Interviewer: The target is a TrmB family transcriptional regulator from Halalkalicoccus.

Target sequence: MSTAQPEYEHDADATLEGLPTTLESSNSKLVYFYLSAADSATVDDLQSALDMKQLALFPVLQTLESEDLITRNGETYALAA

Starting minibinder: SKKDYEEKFALFDKLAKAVLKVAIKKRKSLKRFAKILKNFLAAIGLPDLAKEEFKNVPDTPSEKDKKKLLKELEKEFKELMKKHQ

Folding the sequences together gives this model.
């Protein structure tokens, strides 16, 4: 059996281990799953699609980004790979 | 409790409507969105509803098919609420 190809996938698993804590709030779940469906969205897209006030939305985006669950590219957010 | 399920229904309804708009606007696969909604149901604490089979989900959906799927999910959610009383 092949033993030359090693075990280098543990970084992705470690990132996912933080997932339950970050996704505890309803607003975090809404944003995360909306982005999985939409692929990318601006703050305005998220506010209008989810009926979420800016005050609630920005802390969610900051938390999800700090945990590497989402990325920002210019004015748009998307799920991290 | 009945109040807990009503709150979860409101979350599901909000996401399902938002996802439907994306599916229609971007002409995306209904199977992908059904999977996303099932994963969301599990994430908000409704794993029994997330296990429900969404048979006959077409790969190339019309707008009617997308609305039909979302109506089926809504019906199943309401039935779960009735069983819980």

Designer: All structures and outcomes here are model predictions, untested by experiment.

Interviewer: How would the binder edits p.Phe40Pro + p.Ile44Gln change the interaction?

Designer: They are predicted to weaken it greatly, leaving no reliable pose. The starting binder stays the reference, our best so far. Its Phe40, in helix 2, rests against target Lys29, Leu30 and Phe33, while Ile44 only grazes Lys29. Proline removes the aromatic ring and probably disrupts the helix.

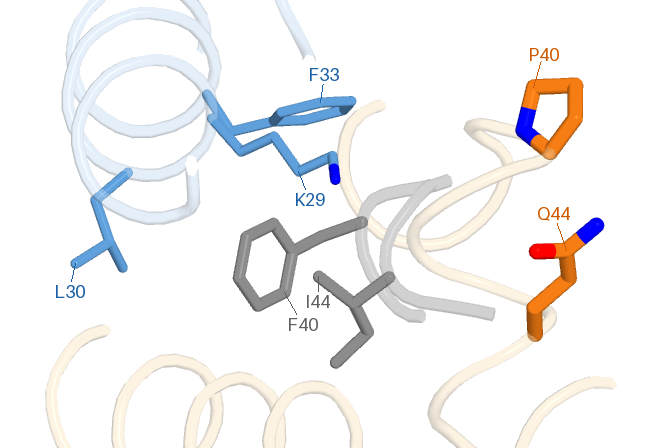
p.Phe40Pro + p.Ile44Gln overlaid near target Lys29, Leu30 and Phe33, with old side chains gray, new ones orange and target residues blue. The close-ups each come from a single predicted structure, whose polar contacts are dashed; a bond that most other predictions lack is treated as absent in the text.

Interviewer: My colleague thinks p.Leu11Ile + p.Lys14Glu + p.Phe40Tyr + p.Ile44Leu binds more poorly than the reference. Is that true?

Designer: Yes, far more poorly in the prediction, with no dependable placement. In binder helix 1, Leu11 normally meets target Ser26 and Leu30, and Lys14 hydrogen-bonds to target Leu50's backbone. Glutamate cannot donate that bond, though any of the edits could contribute.

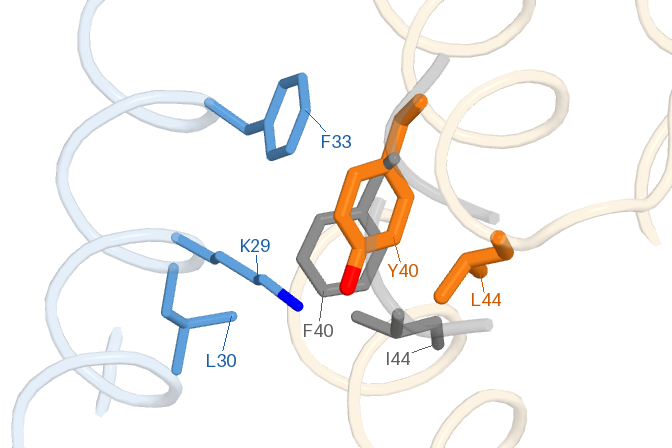
p.Phe40Tyr + p.Ile44Leu near target Lys29, Leu30 and Phe33.

Interviewer: Say whether p.Leu15Ala + p.Lys28Gly + p.Phe40Leu + p.Ala43Gly raises binding.

Designer: It doesn't; predicted binding falls sharply and the pose shifts. Binder position 15 loses target Phe33 and Tyr34, loop position 28 loses its salt bridge to target Asp39, and Leu40 keeps only Phe33. Binder Asn39 and position 43 also leave that ring. Smaller side chains probably cover this hydrophobic surface too thinly.

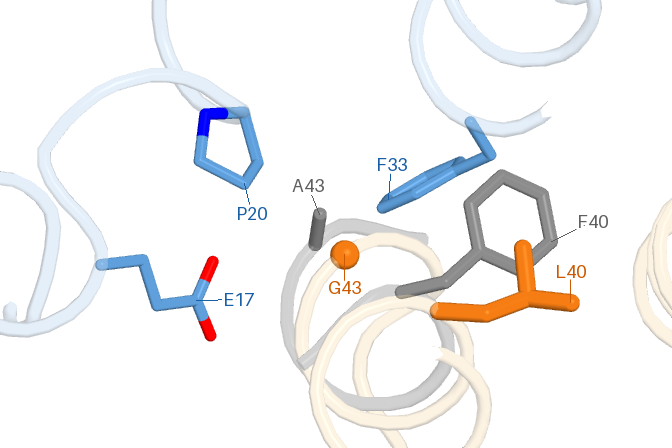
p.Ala43Gly + p.Phe40Leu in the variant's pose, with target Glu17, Pro20 and Phe33.

Interviewer: If the reference acquired p.Leu11Ile + p.Leu15Ile + p.Ala18Ile + p.Asn39His, which way would binding move?

Designer: Steeply downward, the model suggests, with no trustworthy pose. The reference's Ala18 sits against target Tyr34 and Ala49, and its Asn39 against target Phe33. Three isoleucines, branching close to the backbone, may fit poorly along helix 1, but none is isolated.

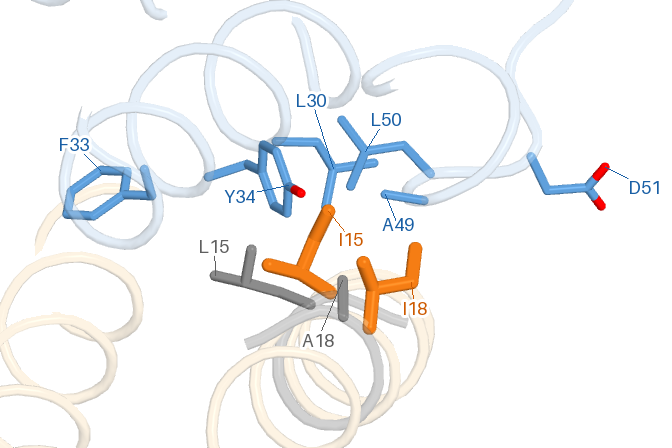
p.Leu15Ile + p.Ala18Ile overlaid near target Leu30, Phe33, Tyr34 and Ala49.

Interviewer: Does the p.Val19Glu + p.Val22Gly variant bind more tightly than the reference?

Designer: No, it is predicted to bind much less tightly, and its placement is uncertain. The two helix 1 valines cover target Tyr34, Ala37 and Ala38. A charge beside Ala37 and a missing side chain at 22 plausibly spoil that nonpolar fit.

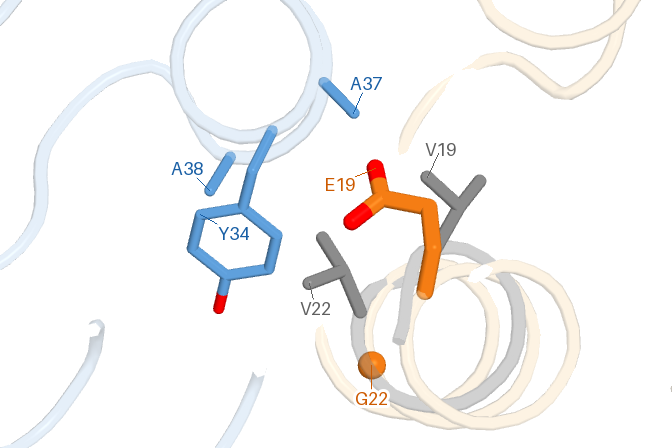
p.Val19Glu + p.Val22Gly overlaid near target Tyr34, Ala37 and Ala38.

Interviewer: What would p.Arg32Asp + p.Phe33Lys + p.Ile36Leu + p.Phe40Ala do to the interaction?

Designer: Weaken it severely, by prediction; no convincing pose emerges. Binder Arg32 normally pairs with target Asp39 and hydrogen-bonds to the backbone of Ser36 and Ala37, where aspartate could be repelled instead. The variant also removes the Phe40 ring and reshapes position 36, which touches target Ala37. The binder's own Phe33 has no lasting target contact.

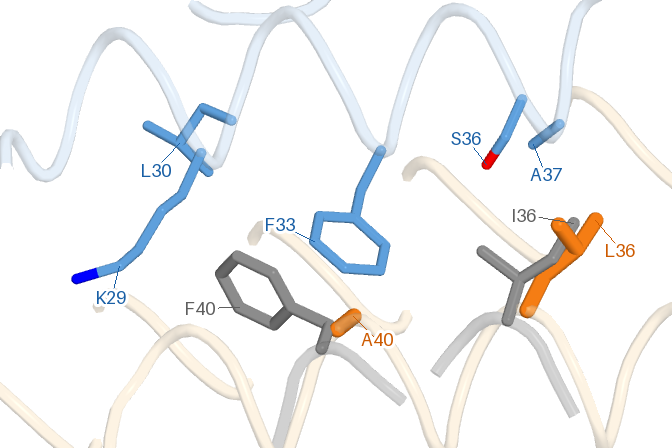
p.Ile36Leu + p.Phe40Ala overlaid near target Leu30, Phe33 and Ala37.

Interviewer: Is my colleague right that p.Lys14Glu + p.Ile36Phe binds worse than the reference?

Designer: Yes, modelled binding is far worse, without a reliable pose. Glutamate again removes the donor for target Leu50's backbone, and phenylalanine may be too bulky against target Ala37. Either could be responsible.

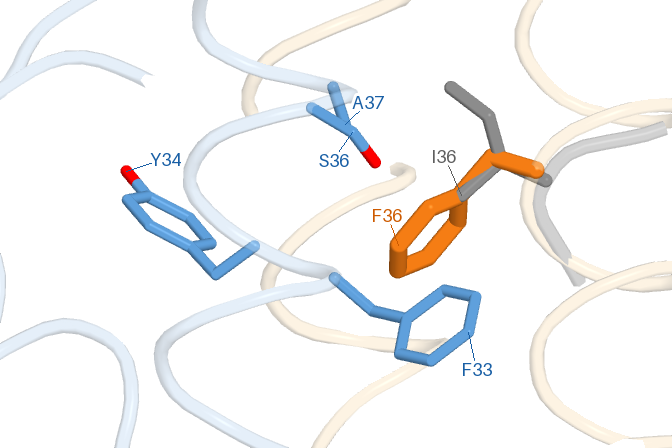
p.Ile36Phe overlaid near target Phe33, Tyr34, Ser36 and Ala37.

Interviewer: Does p.Val19Tyr + p.Arg32Ala raise binding?

Designer: It doesn't; it lowers predicted binding greatly. Binder Tyr19 still touches target Ala37, but Ala32 merely brushes target Tyr8. Losing arginine's salt bridge and backbone hydrogen bonds is a likely cause, although tyrosine's bulk may also matter.

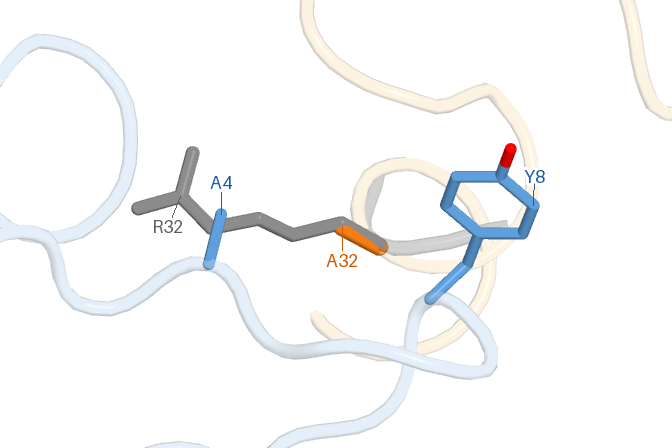
p.Arg32Ala in the variant's pose, with target Ala4 and Tyr8.

Interviewer: Suppose the reference gains p.Leu15Val + p.Lys26Glu. Where does binding go?

Designer: Far downward, in the prediction. Binder Val15 meets target Leu30 instead of Phe33 and Tyr34, perhaps being too short for those rings. Further along helix 1, Glu26 loses lysine's hydrogen bond to target Ala38's backbone and brings negative charge near target Asp39.

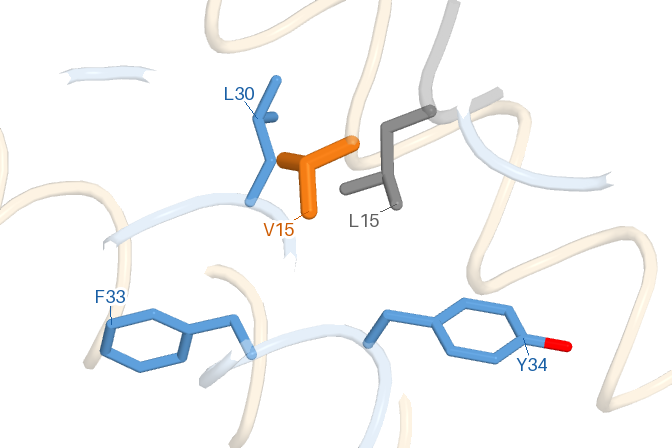
p.Leu15Val with target Leu30, Phe33 and Tyr34.

Interviewer: Is p.Ala18Gln + p.Phe33Ala a tighter binder than the reference?

Designer: No, it is expected to bind about as tightly, so the reference stands. Binder Gln18 keeps target Tyr34 and Ala49 and adds a hydrogen bond to Ala49's backbone. Binder position 33 stays out of contact. Meanwhile binder Leu15 trades target Phe33 for Leu30, and Val22 gains Ala37, with no clear net benefit.

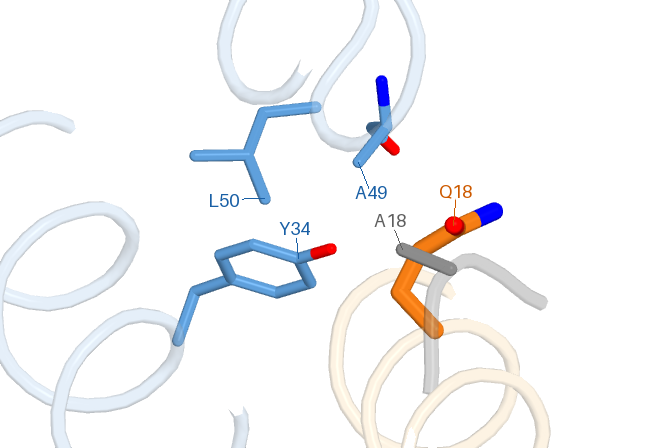
p.Ala18Gln with target Tyr34, Ala49 and Leu50.

Interviewer: How would p.Leu49Met + p.Glu72Ala affect the interaction?

Designer: They would strengthen it, according to the model, and this variant becomes the reference. Neither binder position, 49 in a loop or 72 in helix 4, touches the target steadily before or after, so contacts don't explain the gain.

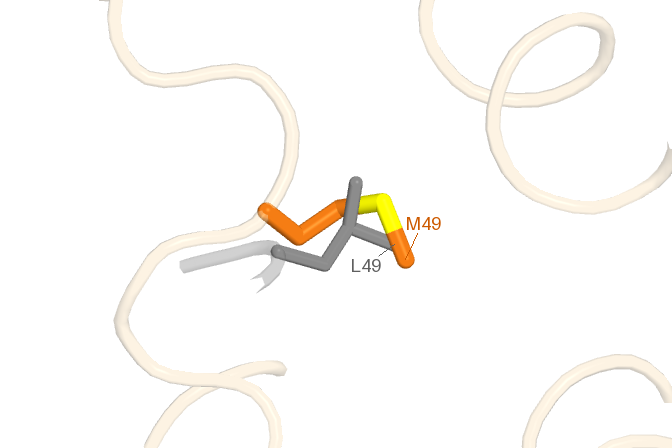
p.Leu49Met in the variant's pose, with no target residue close enough to draw.

Interviewer: My colleague expects p.Lys3Ala + p.Lys28Met + p.Ala34Gly + p.Asn56Lys to bind more poorly than this reference. Do you agree?

Designer: No, it is predicted to bind more strongly, and all four edits carry forward. Binder position 28 exchanges its salt bridge with target Asp39 for methionine packing on Ala37, while binder Lys26 picks up Asp39. Binder Leu15 gains target Leu30 and Val22 gains Ala37, though Arg32 loses its bond to Ala37's backbone. Fuller nonpolar cover may help, but the other three edits, which lack steady target contacts, could also contribute.

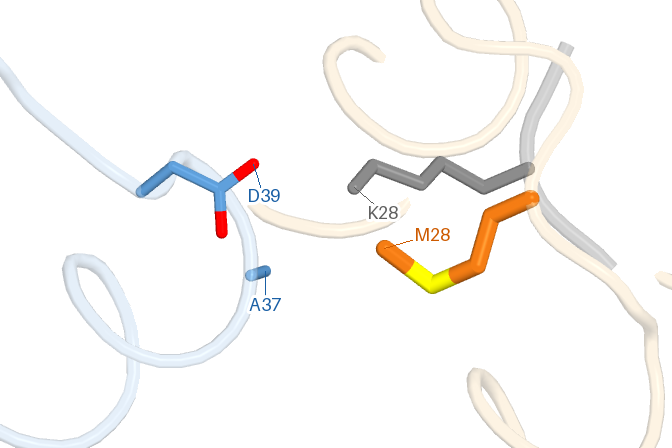
p.Lys28Met with target Ala37 and Asp39.

Interviewer: Say whether p.Phe9Tyr + p.Glu74Lys improves binding.

Designer: It doesn't; computed binding is about flat, and neither edit is kept. These positions, in binder helices 1 and 4, stay off the interface, which may explain why an added hydroxyl and a reversed charge matter little.

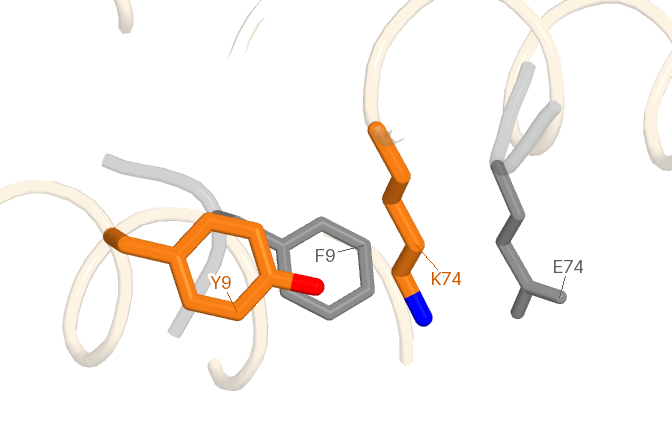
p.Phe9Tyr + p.Glu74Lys, with no target residue close enough to draw.

Interviewer: With p.Leu11Ile + p.Ala18Arg + p.Ile36Leu + p.Asn39Gln added to the reference, which direction would binding take?

Designer: Sharply downward, the prediction says, with no credible pose. Binder position 18 accepts glutamine, but a longer, charged arginine may not suit target Tyr34 and Ala49. The other edits could also disturb packing on target Leu30, Ala37 and Phe33.

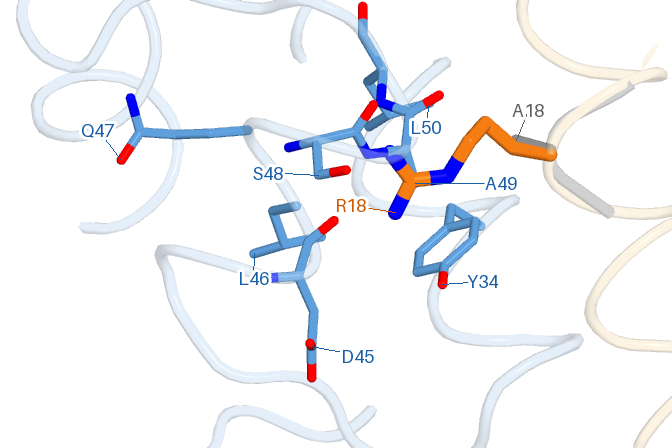
p.Ala18Arg overlaid near target Tyr34, Ala49 and Leu50.

Interviewer: Does p.Lys14Ser + p.Ala18Lys + p.Asn39Ala + p.Ala43Ser bind more tightly than the reference?

Designer: No, less tightly in the model. Binder Ser14 loses target Leu50 and its backbone bond, and Lys18 swaps target Tyr34 for Leu50. Binder Ser43 loses target Leu19, and Phe40 loses Leu30. New contacts, from binder Ala39 to target Leu16 and binder Ile44 to target Lys29, apparently don't compensate.

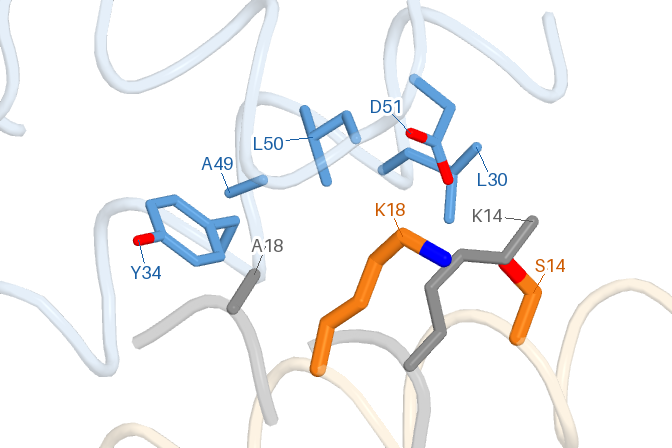
p.Ala18Lys + p.Lys14Ser with target Leu30, Tyr34, Ala49 and Leu50.

Interviewer: How would p.Val19Ala + p.Val22Ile + p.Phe40Tyr + p.Ile44Tyr alter the interaction?

Designer: They are predicted to weaken it drastically, leaving the pose unresolved. Both binder valines around target Ala37 change size, and two tyrosines may crowd target Lys29 and Leu30. The effects can't be separated.

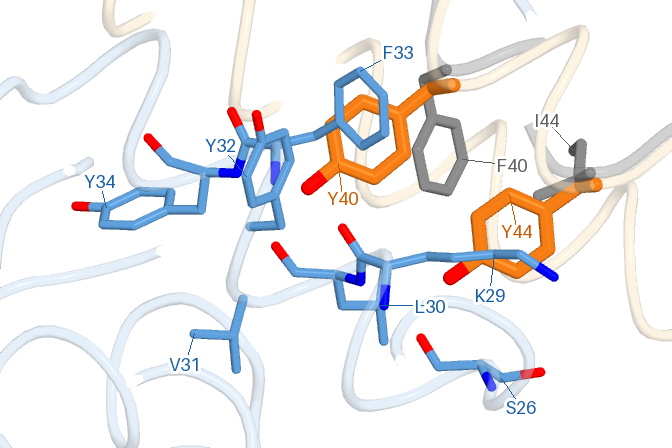
p.Phe40Tyr + p.Ile44Tyr overlaid near target Lys29, Leu30 and Phe33.

Interviewer: Which design is best overall?

Designer: The one carrying p.Lys3Ala + p.Lys28Met + p.Ala34Gly + p.Leu49Met + p.Asn56Lys + p.Glu72Ala, which has a confidently modelled interface and is predicted to bind better than the start.

Final sequence: SKADYEEKFALFDKLAKAVLKVAIKKRMSLKRFGKILKNFLAAIGLPDMAKEEFKKVPDTPSEKDKKKLLKALEKEFKELMKKHQ

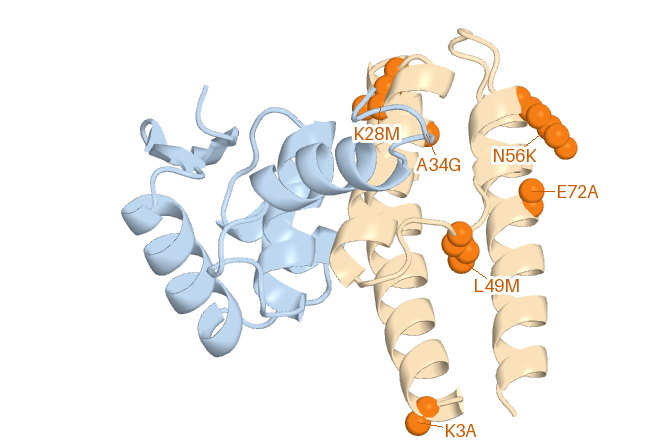
The final complex, with the target pale blue, the binder pale orange and side chains that differ from the start as orange spheres.

Interviewer: What does this target want from a binder?

Designer: The predictions favor close nonpolar packing along the target helix bearing Leu30, Phe33, Tyr34 and Ala37. Binder Leu11, Leu15 and Phe40 supply large hydrophobic side chains around Leu30 and Phe33, with Asn39 and small Ala43 alongside. Binder Val19, Val22, Met28 and Ile36 enclose Ala37, and position 18 takes alanine or glutamine. At the edges, the predictions favor long, positively charged donors: binder Lys14 for target Leu50's backbone, Lys26 for Asp39 and Arg32 for Ser36's backbone.

They disfavor acidic replacements there, shrinking Leu15 or Phe40, and proline in helix 2. Even conservative interface swaps appear in variants that fare badly, while the gains come with edits at the rim or away from the target. Since every variant combines edits, each single-position preference remains an inference.